# Substitutions in a minibinder against a Bacteroidota PAS domain S-box protein

The target is a PAS domain S-box protein from Bacteroidota.

Target sequence: MIDLRESQRVKALLENSPENFEQIIEETSLAICVTNQHGNYSAVNENYLRLYGYERDEMIGASFLIVVPEDDQDRLQDLHDIFMKLKDEIMRNWEVKNKDGHTFTISADAGFSPDIMGQPHKVTFIWPDDESDQRRMRER

Starting binder: NEAYDAYIAVSAVLKAHPDLQNSEKFIELFDLGEELYYLIAMGKEDEIEAAIKKAKKAMKKFQ

Modelled complex:
Amino acid sequence: MIDLRESQRVKALLENSPENFEQIIEETSLAICVTNQHGNYSAVNENYLRLYGYERDEMIGASFLIVVPEDDQDRLQDLHDIFMKLKDEIMRNWEVKNKDGHTFTISADAGFSPDIMGQPHKVTFIWPDDESDQRRMRER
Amino acid sequence: NEAYDAYIAVSAVLKAHPDLQNSEKFIELFDLGEELYYLIAMGKEDEIEAAIKKAKKAMKKFQ
């Protein structure tokens, strides 16, 4: 399960220094993505890229739904839209897929940022459940 | 609204007890919060009220 101390630590840094978000999201063992109010990637950290098997230029501007199994995509878009109102999300046993179509489960926390790039964003903190996926996220 | 407030309260309780993340009561509350979140997103009002009650009961185990 995701370490909520770590996700809360990173959230606090982002709240204090949103202009430094690119450095802040790299200084953690968590996988992190930053999505705009429509669910399109504005930023991802290296752990996120390694976990899902995409290059950065493949993800930035794309919908977060590219890592969501097709049958779940409408439901997950609805959850993203409700997050922008609730500004809070904590989940486990969430099924996702990498670029190669390997499905795996994660736990996640999320925070709302009003001012990353001058716009509202969801910052999602991700931890894969299986040790093999955790090792892949850390290895290059 | 009451459903939003209940979900935010669940999240606050979980985040106040990171040392308990492997405990049965933490996992129970986590899953009830997740259920409430999905029901809010789907607008299932009849199920939301019951989910709020379950979550409030589970949160009392942390008092």

Every structure and binding outcome here is a computational prediction, and nothing has been measured.

## Y4E/Q21Y/I27E

The Y4E/Q21Y/I27E mutant is predicted to bind far worse than the starting design, and is dropped. Originally, binder Y4 in helix 1 rests against target I82 and L86, loop residue Q21 hydrogen-bonds to the backbone of target I2 and L4, and I27 in helix 2 grazes target M1 and R92. The mutant cannot be placed reliably, so its contacts offer no explanation.

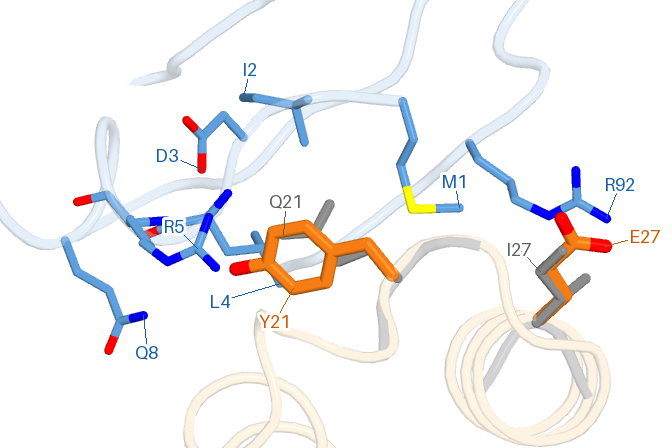
Q21Y and I27E laid onto the earlier design's pose near target M1, I2, L4 and R92, with old side chains gray, new ones orange and target residues blue. These views use one predicted model apiece and draw its polar contacts as dashes; the text goes by what most predictions agree on, which may be fewer bonds.

## Y4E/K15T/A41N

For Y4E/K15T/A41N, the predicted binding outlook is strongly negative. Binder K15, in helix 1, forms salt bridges with target D88 and D109, which neutral threonine cannot do. A41N, in helix 2, puts a polar group beside target I82. Either could hurt, but the mutant's position is too uncertain to tell.

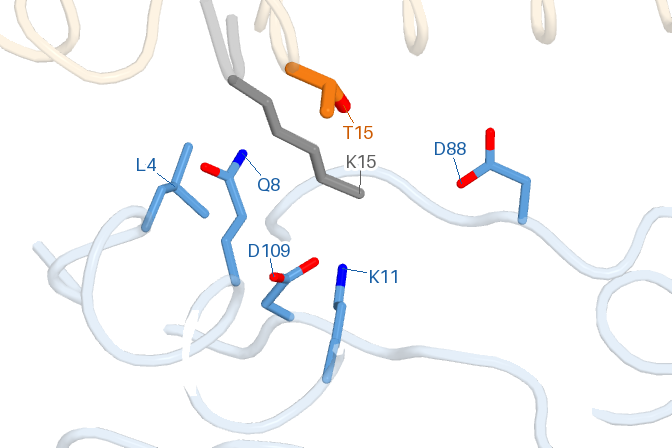
K15T with target Q8, K11, D88 and D109.

## E34N

If E34N is introduced, the predicted verdict is improvement, making this the best design so far. In helix 2, binder E34 simply lies against target M91. Asparagine keeps that contact and adds hydrogen bonds to the backbone of target I90 and R92, while binder A41 gains contact with target L79. The amide probably suits this site because it can both donate and accept hydrogen bonds, without a charge to bury.

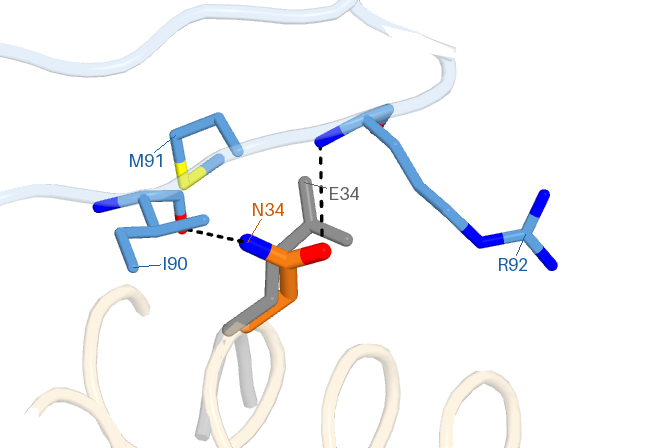
E34N with target I90, M91 and R92.

## Y4E/N22G/Y38D

Y4E/N22G/Y38D is predicted to bind much less strongly than the best design so far. Binder E4 stays against target L86 and pairs with K85. In helix 2, D38 trades tyrosine's contacts with target R75, L79 and M91 for a salt bridge to R92. Binder loop position 22 goes from no steady contact to brushing target M1. Despite the new charge pairs the mutant is discarded, and the contacts do not clearly explain the loss.

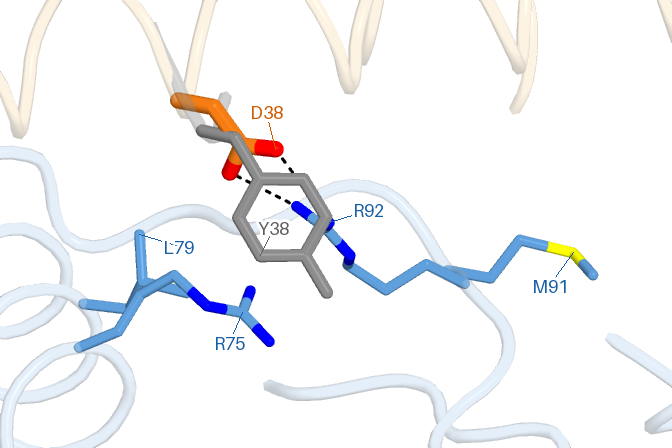
Y38D with target R75, L79, M91 and R92.

## K15Y/D31Y/N34F

Predicted binding deteriorates sharply after K15Y/D31Y/N34F. Binder Y15 hydrogen-bonds to target K11, E89 and D109, but lysine's salt bridges disappear. In helix 2, Y31 exchanges a salt bridge to target R92 for contact with N93. Binder F34 meets target R92 and W94 but loses asparagine's backbone hydrogen bonds. The added rings apparently cannot compensate for the polar interactions they replace.

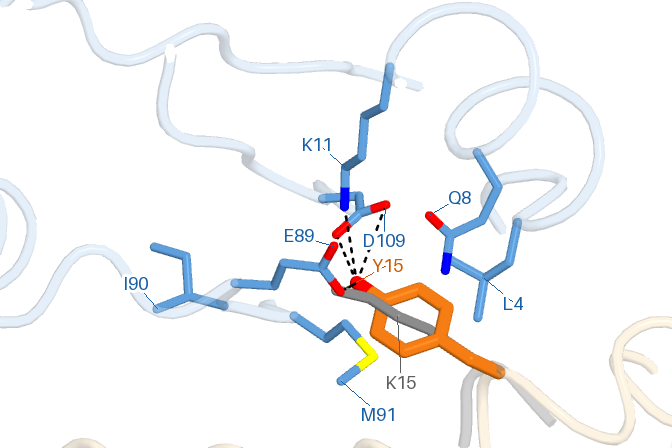
K15Y with target Q8, K11, E89 and D109.

## K15I/F26E/Y38L

The K15I/F26E/Y38L mutant is another drop, with far weaker predicted binding. Binder I15 retains contact with target Q8 but has no salt bridges. In helix 2, E26 only skims target M1, where phenylalanine sat snugly, and L38 keeps target L79 but loses R75 and M91. Binder Q21 also releases target L4. The damage may be spread across these sites.

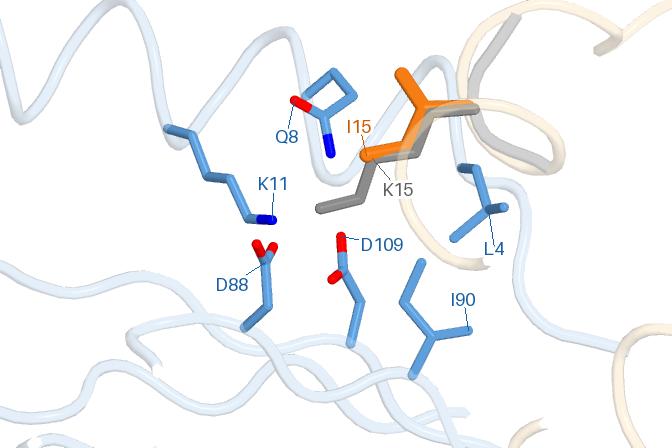
K15I with target Q8, D88, I90 and D109.

## L14H/D19R/Y38R

The computed outlook for L14H/D19R/Y38R is strongly negative, and no dependable complex emerges. Binder L14, in helix 1, had given target I90 a hydrophobic partner, and loop residue D19 had paired with target R5. The new arginines would bring positive charge near target R5 and R75, so repulsion is plausible but unconfirmed.

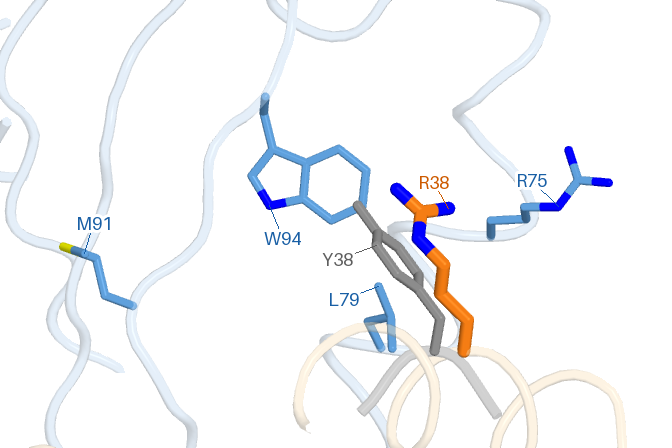
Y38R with target R75, L79, M91 and W94.

## Y4E/F30R/Y38D

With Y4E/F30R/Y38D, the predicted verdict is a large improvement, and all three substitutions carry forward. Binder E4 and D38 again pair with target K85 and R92, respectively. In helix 2, R30 keeps phenylalanine's contacts with target I90 and M91, presumably through its long aliphatic stem, but loses M1 and R92. Binder Y7, V10 and S11 close around target I90.

Y4E/N22G/Y38D shows the same salt bridges and I90 contacts yet fares badly, so these cannot alone explain the gain. The difference lies in adding F30R, retaining N22, or both.

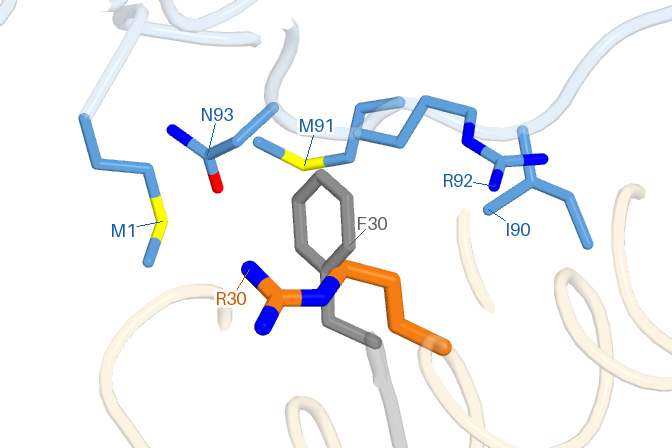
F30R with target M1, I90, M91 and R92.

## E4S/Q21Y/Y37V

E4S/Q21Y/Y37V is predicted to bind about as strongly as the best design so far, and is not adopted. Binder S4 loses the salt bridge to target K85, and Y21 loses the backbone hydrogen bonds to target I2 and L4. In helix 2, Y37 had covered target L79, I82, L86 and E89, whereas valine reaches only L79. The contacts do not explain why this costs so little.

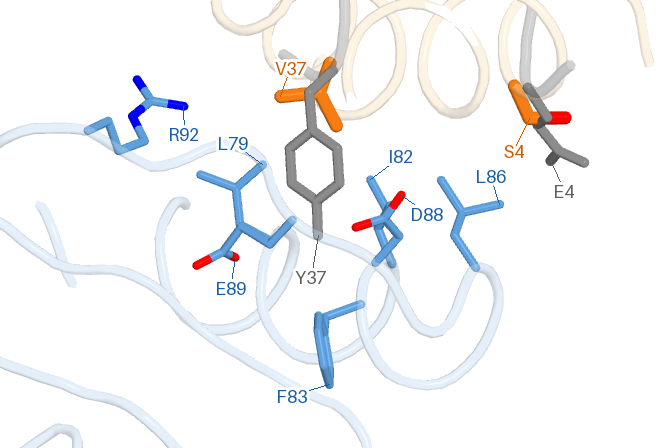
Y37V and E4S with target L79, I82, L86 and E89.

## L14N/P18A/Y37F

After L14N/P18A/Y37F, predicted binding falls steeply, and the mutant has no trustworthy placement. Binder L14, the hydrophobic neighbor of target I90, becomes polar. P18A removes a rigid loop residue that leaned on target R5 and Q8, and Y37F removes a hydroxyl. This mutant cannot separate their effects.

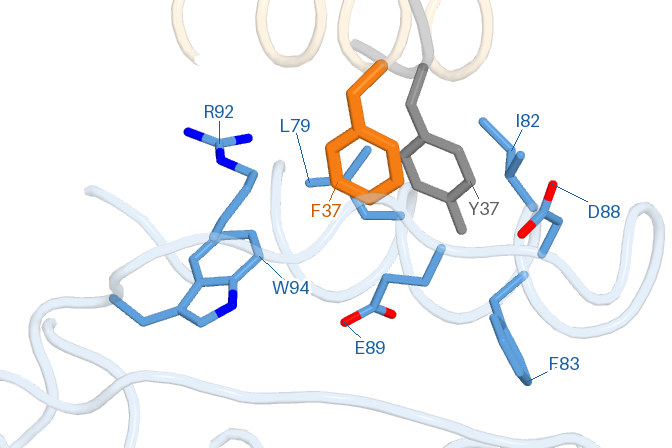
Y37F with target L79, I82, F83 and E89.

## Y37F

Y37F alone brings no predicted gain or loss, and is set aside. The binder's ring still covers target L79, I82 and L86, while hydrogen bonds to target E89 and the backbone of L79 and F83 vanish. The hydroxyl thus looks dispensable, which points to L14N, P18A or both in the preceding loss.

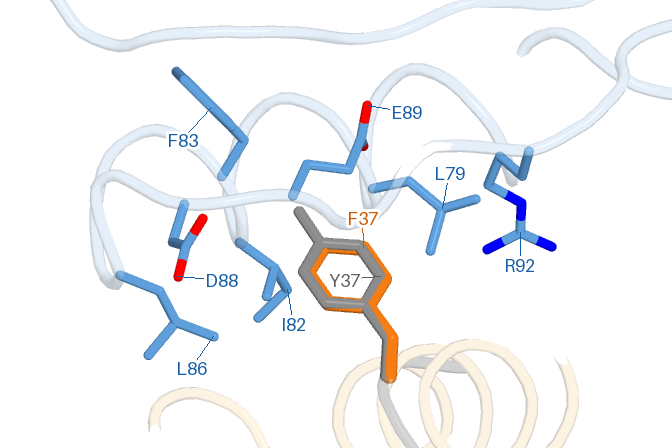
Y37F with target L79, I82, F83, L86 and E89.

## Y7F/V10I/Y37F

The predicted outlook for Y7F/V10I/Y37F is positive, and it becomes the best design so far. In helix 1, binder F7 gives up contact with target L86 and a hydrogen bond to the I90 backbone, lying along D88, E89 and I90. The larger binder I10 stays against target I90. Binder F37 spans target L79, I82, F83, L86 and E89, and binder I40 gains contact with target I82. Since Y37F alone is neutral, a closer hydrophobic fit involving Y7F or V10I is a reasonable inference.

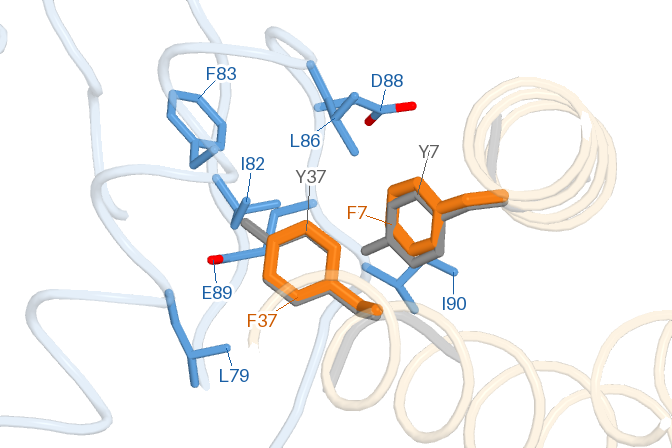
Y37F and Y7F with target L79, I82, F83, L86, D88, E89 and I90.

## E4R

If E4R is introduced, the predicted verdict is essentially no change, so E4 stays. The binder's arginine still touches target L86 but cannot pair with K85. Tolerance of a charge reversal suggests that this salt bridge contributes little, perhaps because water competes for it.

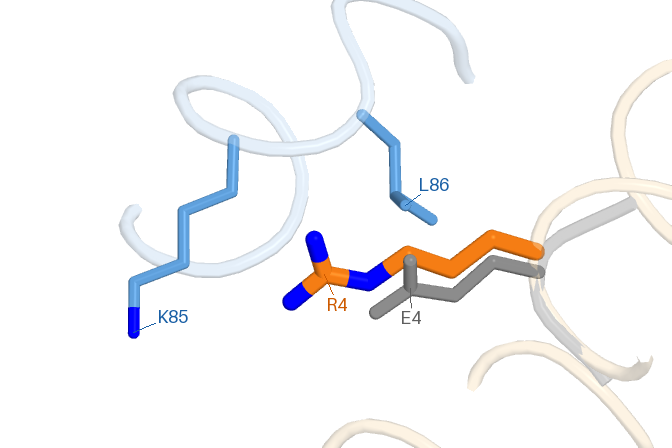
E4R with target K85 and L86.

## K15R/N34S/F37W

K15R/N34S/F37W is expected to bind far less strongly than the best design so far. Binder R15 keeps the salt bridge to target D88 and adds one to D109. However, binder S34 loses asparagine's backbone hydrogen bond, by now made to target M91. The bulkier W37 leaves target I82, F83 and L86 and reaches R92 and W94. These losses probably outweigh arginine's extra contacts.

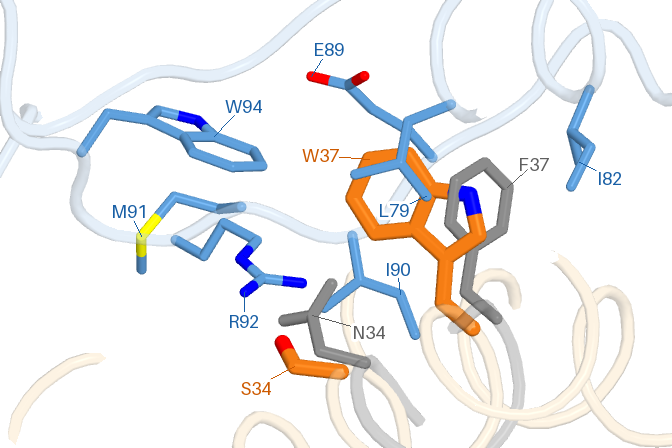
F37W and N34S with target L79, I82, M91, R92 and W94.

## N22G/F37A/D38E

Modelled binding deteriorates after N22G/F37A/D38E. Binder A37 scarcely reaches target L79, vacating the patch that phenylalanine covered, and G22 loses a faint contact with target M1. The longer binder E38 pairs with target R75 as well as R92. Lost hydrophobic contact may be responsible, but an earlier mutant tolerates valine at 37, so glycine's loop flexibility is also a suspect.

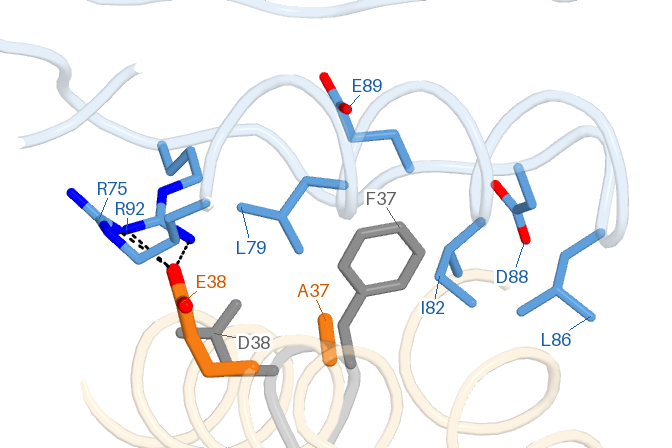
F37A and D38E with target R75, L79, I82, L86 and R92.

## I10V/R30M/G33D

The I10V/R30M/G33D mutant is dropped, as it is predicted to bind far worse. Binder V10 and M30 both lose target I90, although M30 keeps M91. In helix 2, D33 presses a carboxylate against target I90, which glycine only grazed, and binder F7 loses I90 too. Valine at 10 works in earlier designs, so crowding by D33 or the loss of R30 seems the likelier cause.

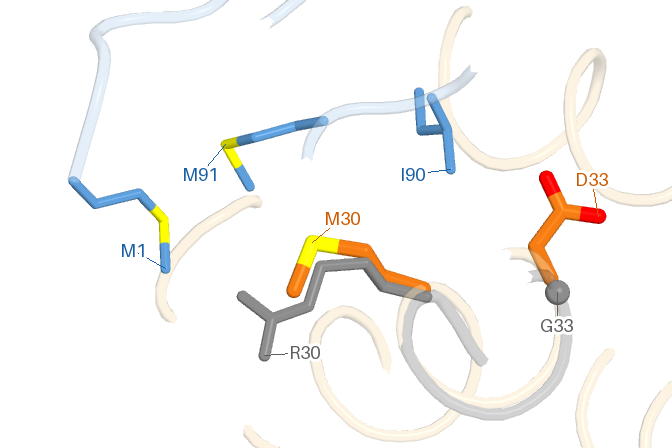
R30M and G33D with target M1, I90 and M91.

## F7L

For F7L, the predicted binding outlook is negative, and F7 stays. The binder's leucine retains target I90 but loses D88 and E89. Binder S11 also leaves target I90, and binder F37 leaves target F83 and E89. A broad aromatic ring appears to support this target loop better than a branched chain does.

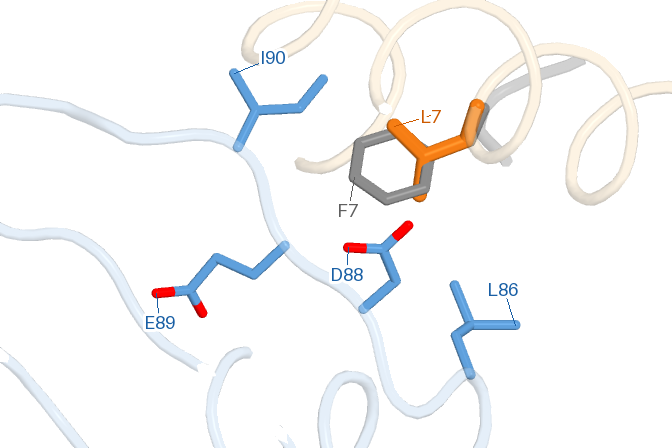
F7L with target L86, D88, E89 and I90.

## The resulting design

The best design overall combines Y4E/Y7F/V10I/F30R/E34N/Y37F/Y38D. It is predicted to bind far better than the start, with a confidently modelled interface.

Final binder: NEAEDAFIAISAVLKAHPDLQNSEKFIELRDLGNELFDLIAMGKEDEIEAAIKKAKKAMKKFQ

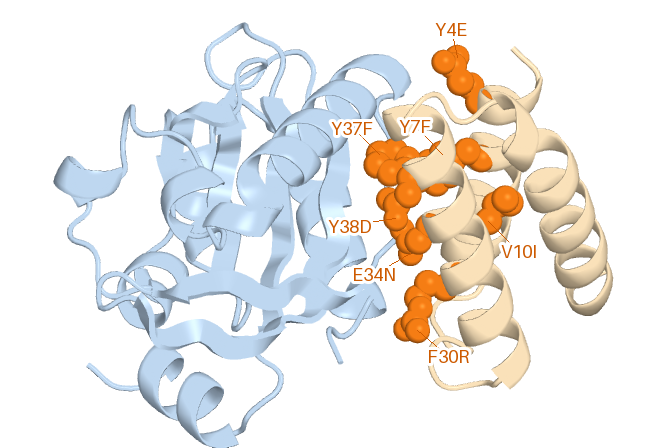
The whole final complex, with the target pale blue, the binder pale orange and side chains that differ from the start as orange spheres.

## What this target wants from a binder

The predictions favor a binder that encloses the target loop from D88 to M91, especially I90. Binder F7, I10, S11, L14 and R30 surround that isoleucine, largely with nonpolar atoms. Single substitutions give the clearest lessons: phenylalanine is preferred to leucine at binder position 7, and asparagine, which hydrogen-bonds to the target backbone, is preferred to glutamate at 34.

Binder F37 covers the hydrophobic target patch of L79, I82, F83 and L86, and needs no hydroxyl. Valine is tolerated there in one combination, while mutants carrying alanine or tryptophan fare worse. The favored charge pairs are binder K15 with target D88 and binder D38 with target R92, though neither is tested alone. Binder P18 and Q21 hold the target's N-terminal segment, and binder position 4 accepts either charge.

The predictions argue against polar replacements for binder L14, aspartate at 33, glycine at 22, and removing the positive charge at 15. Each of these appears only alongside other substitutions, so these warnings are tentative. Extra salt bridges alone do not ensure stronger predicted binding.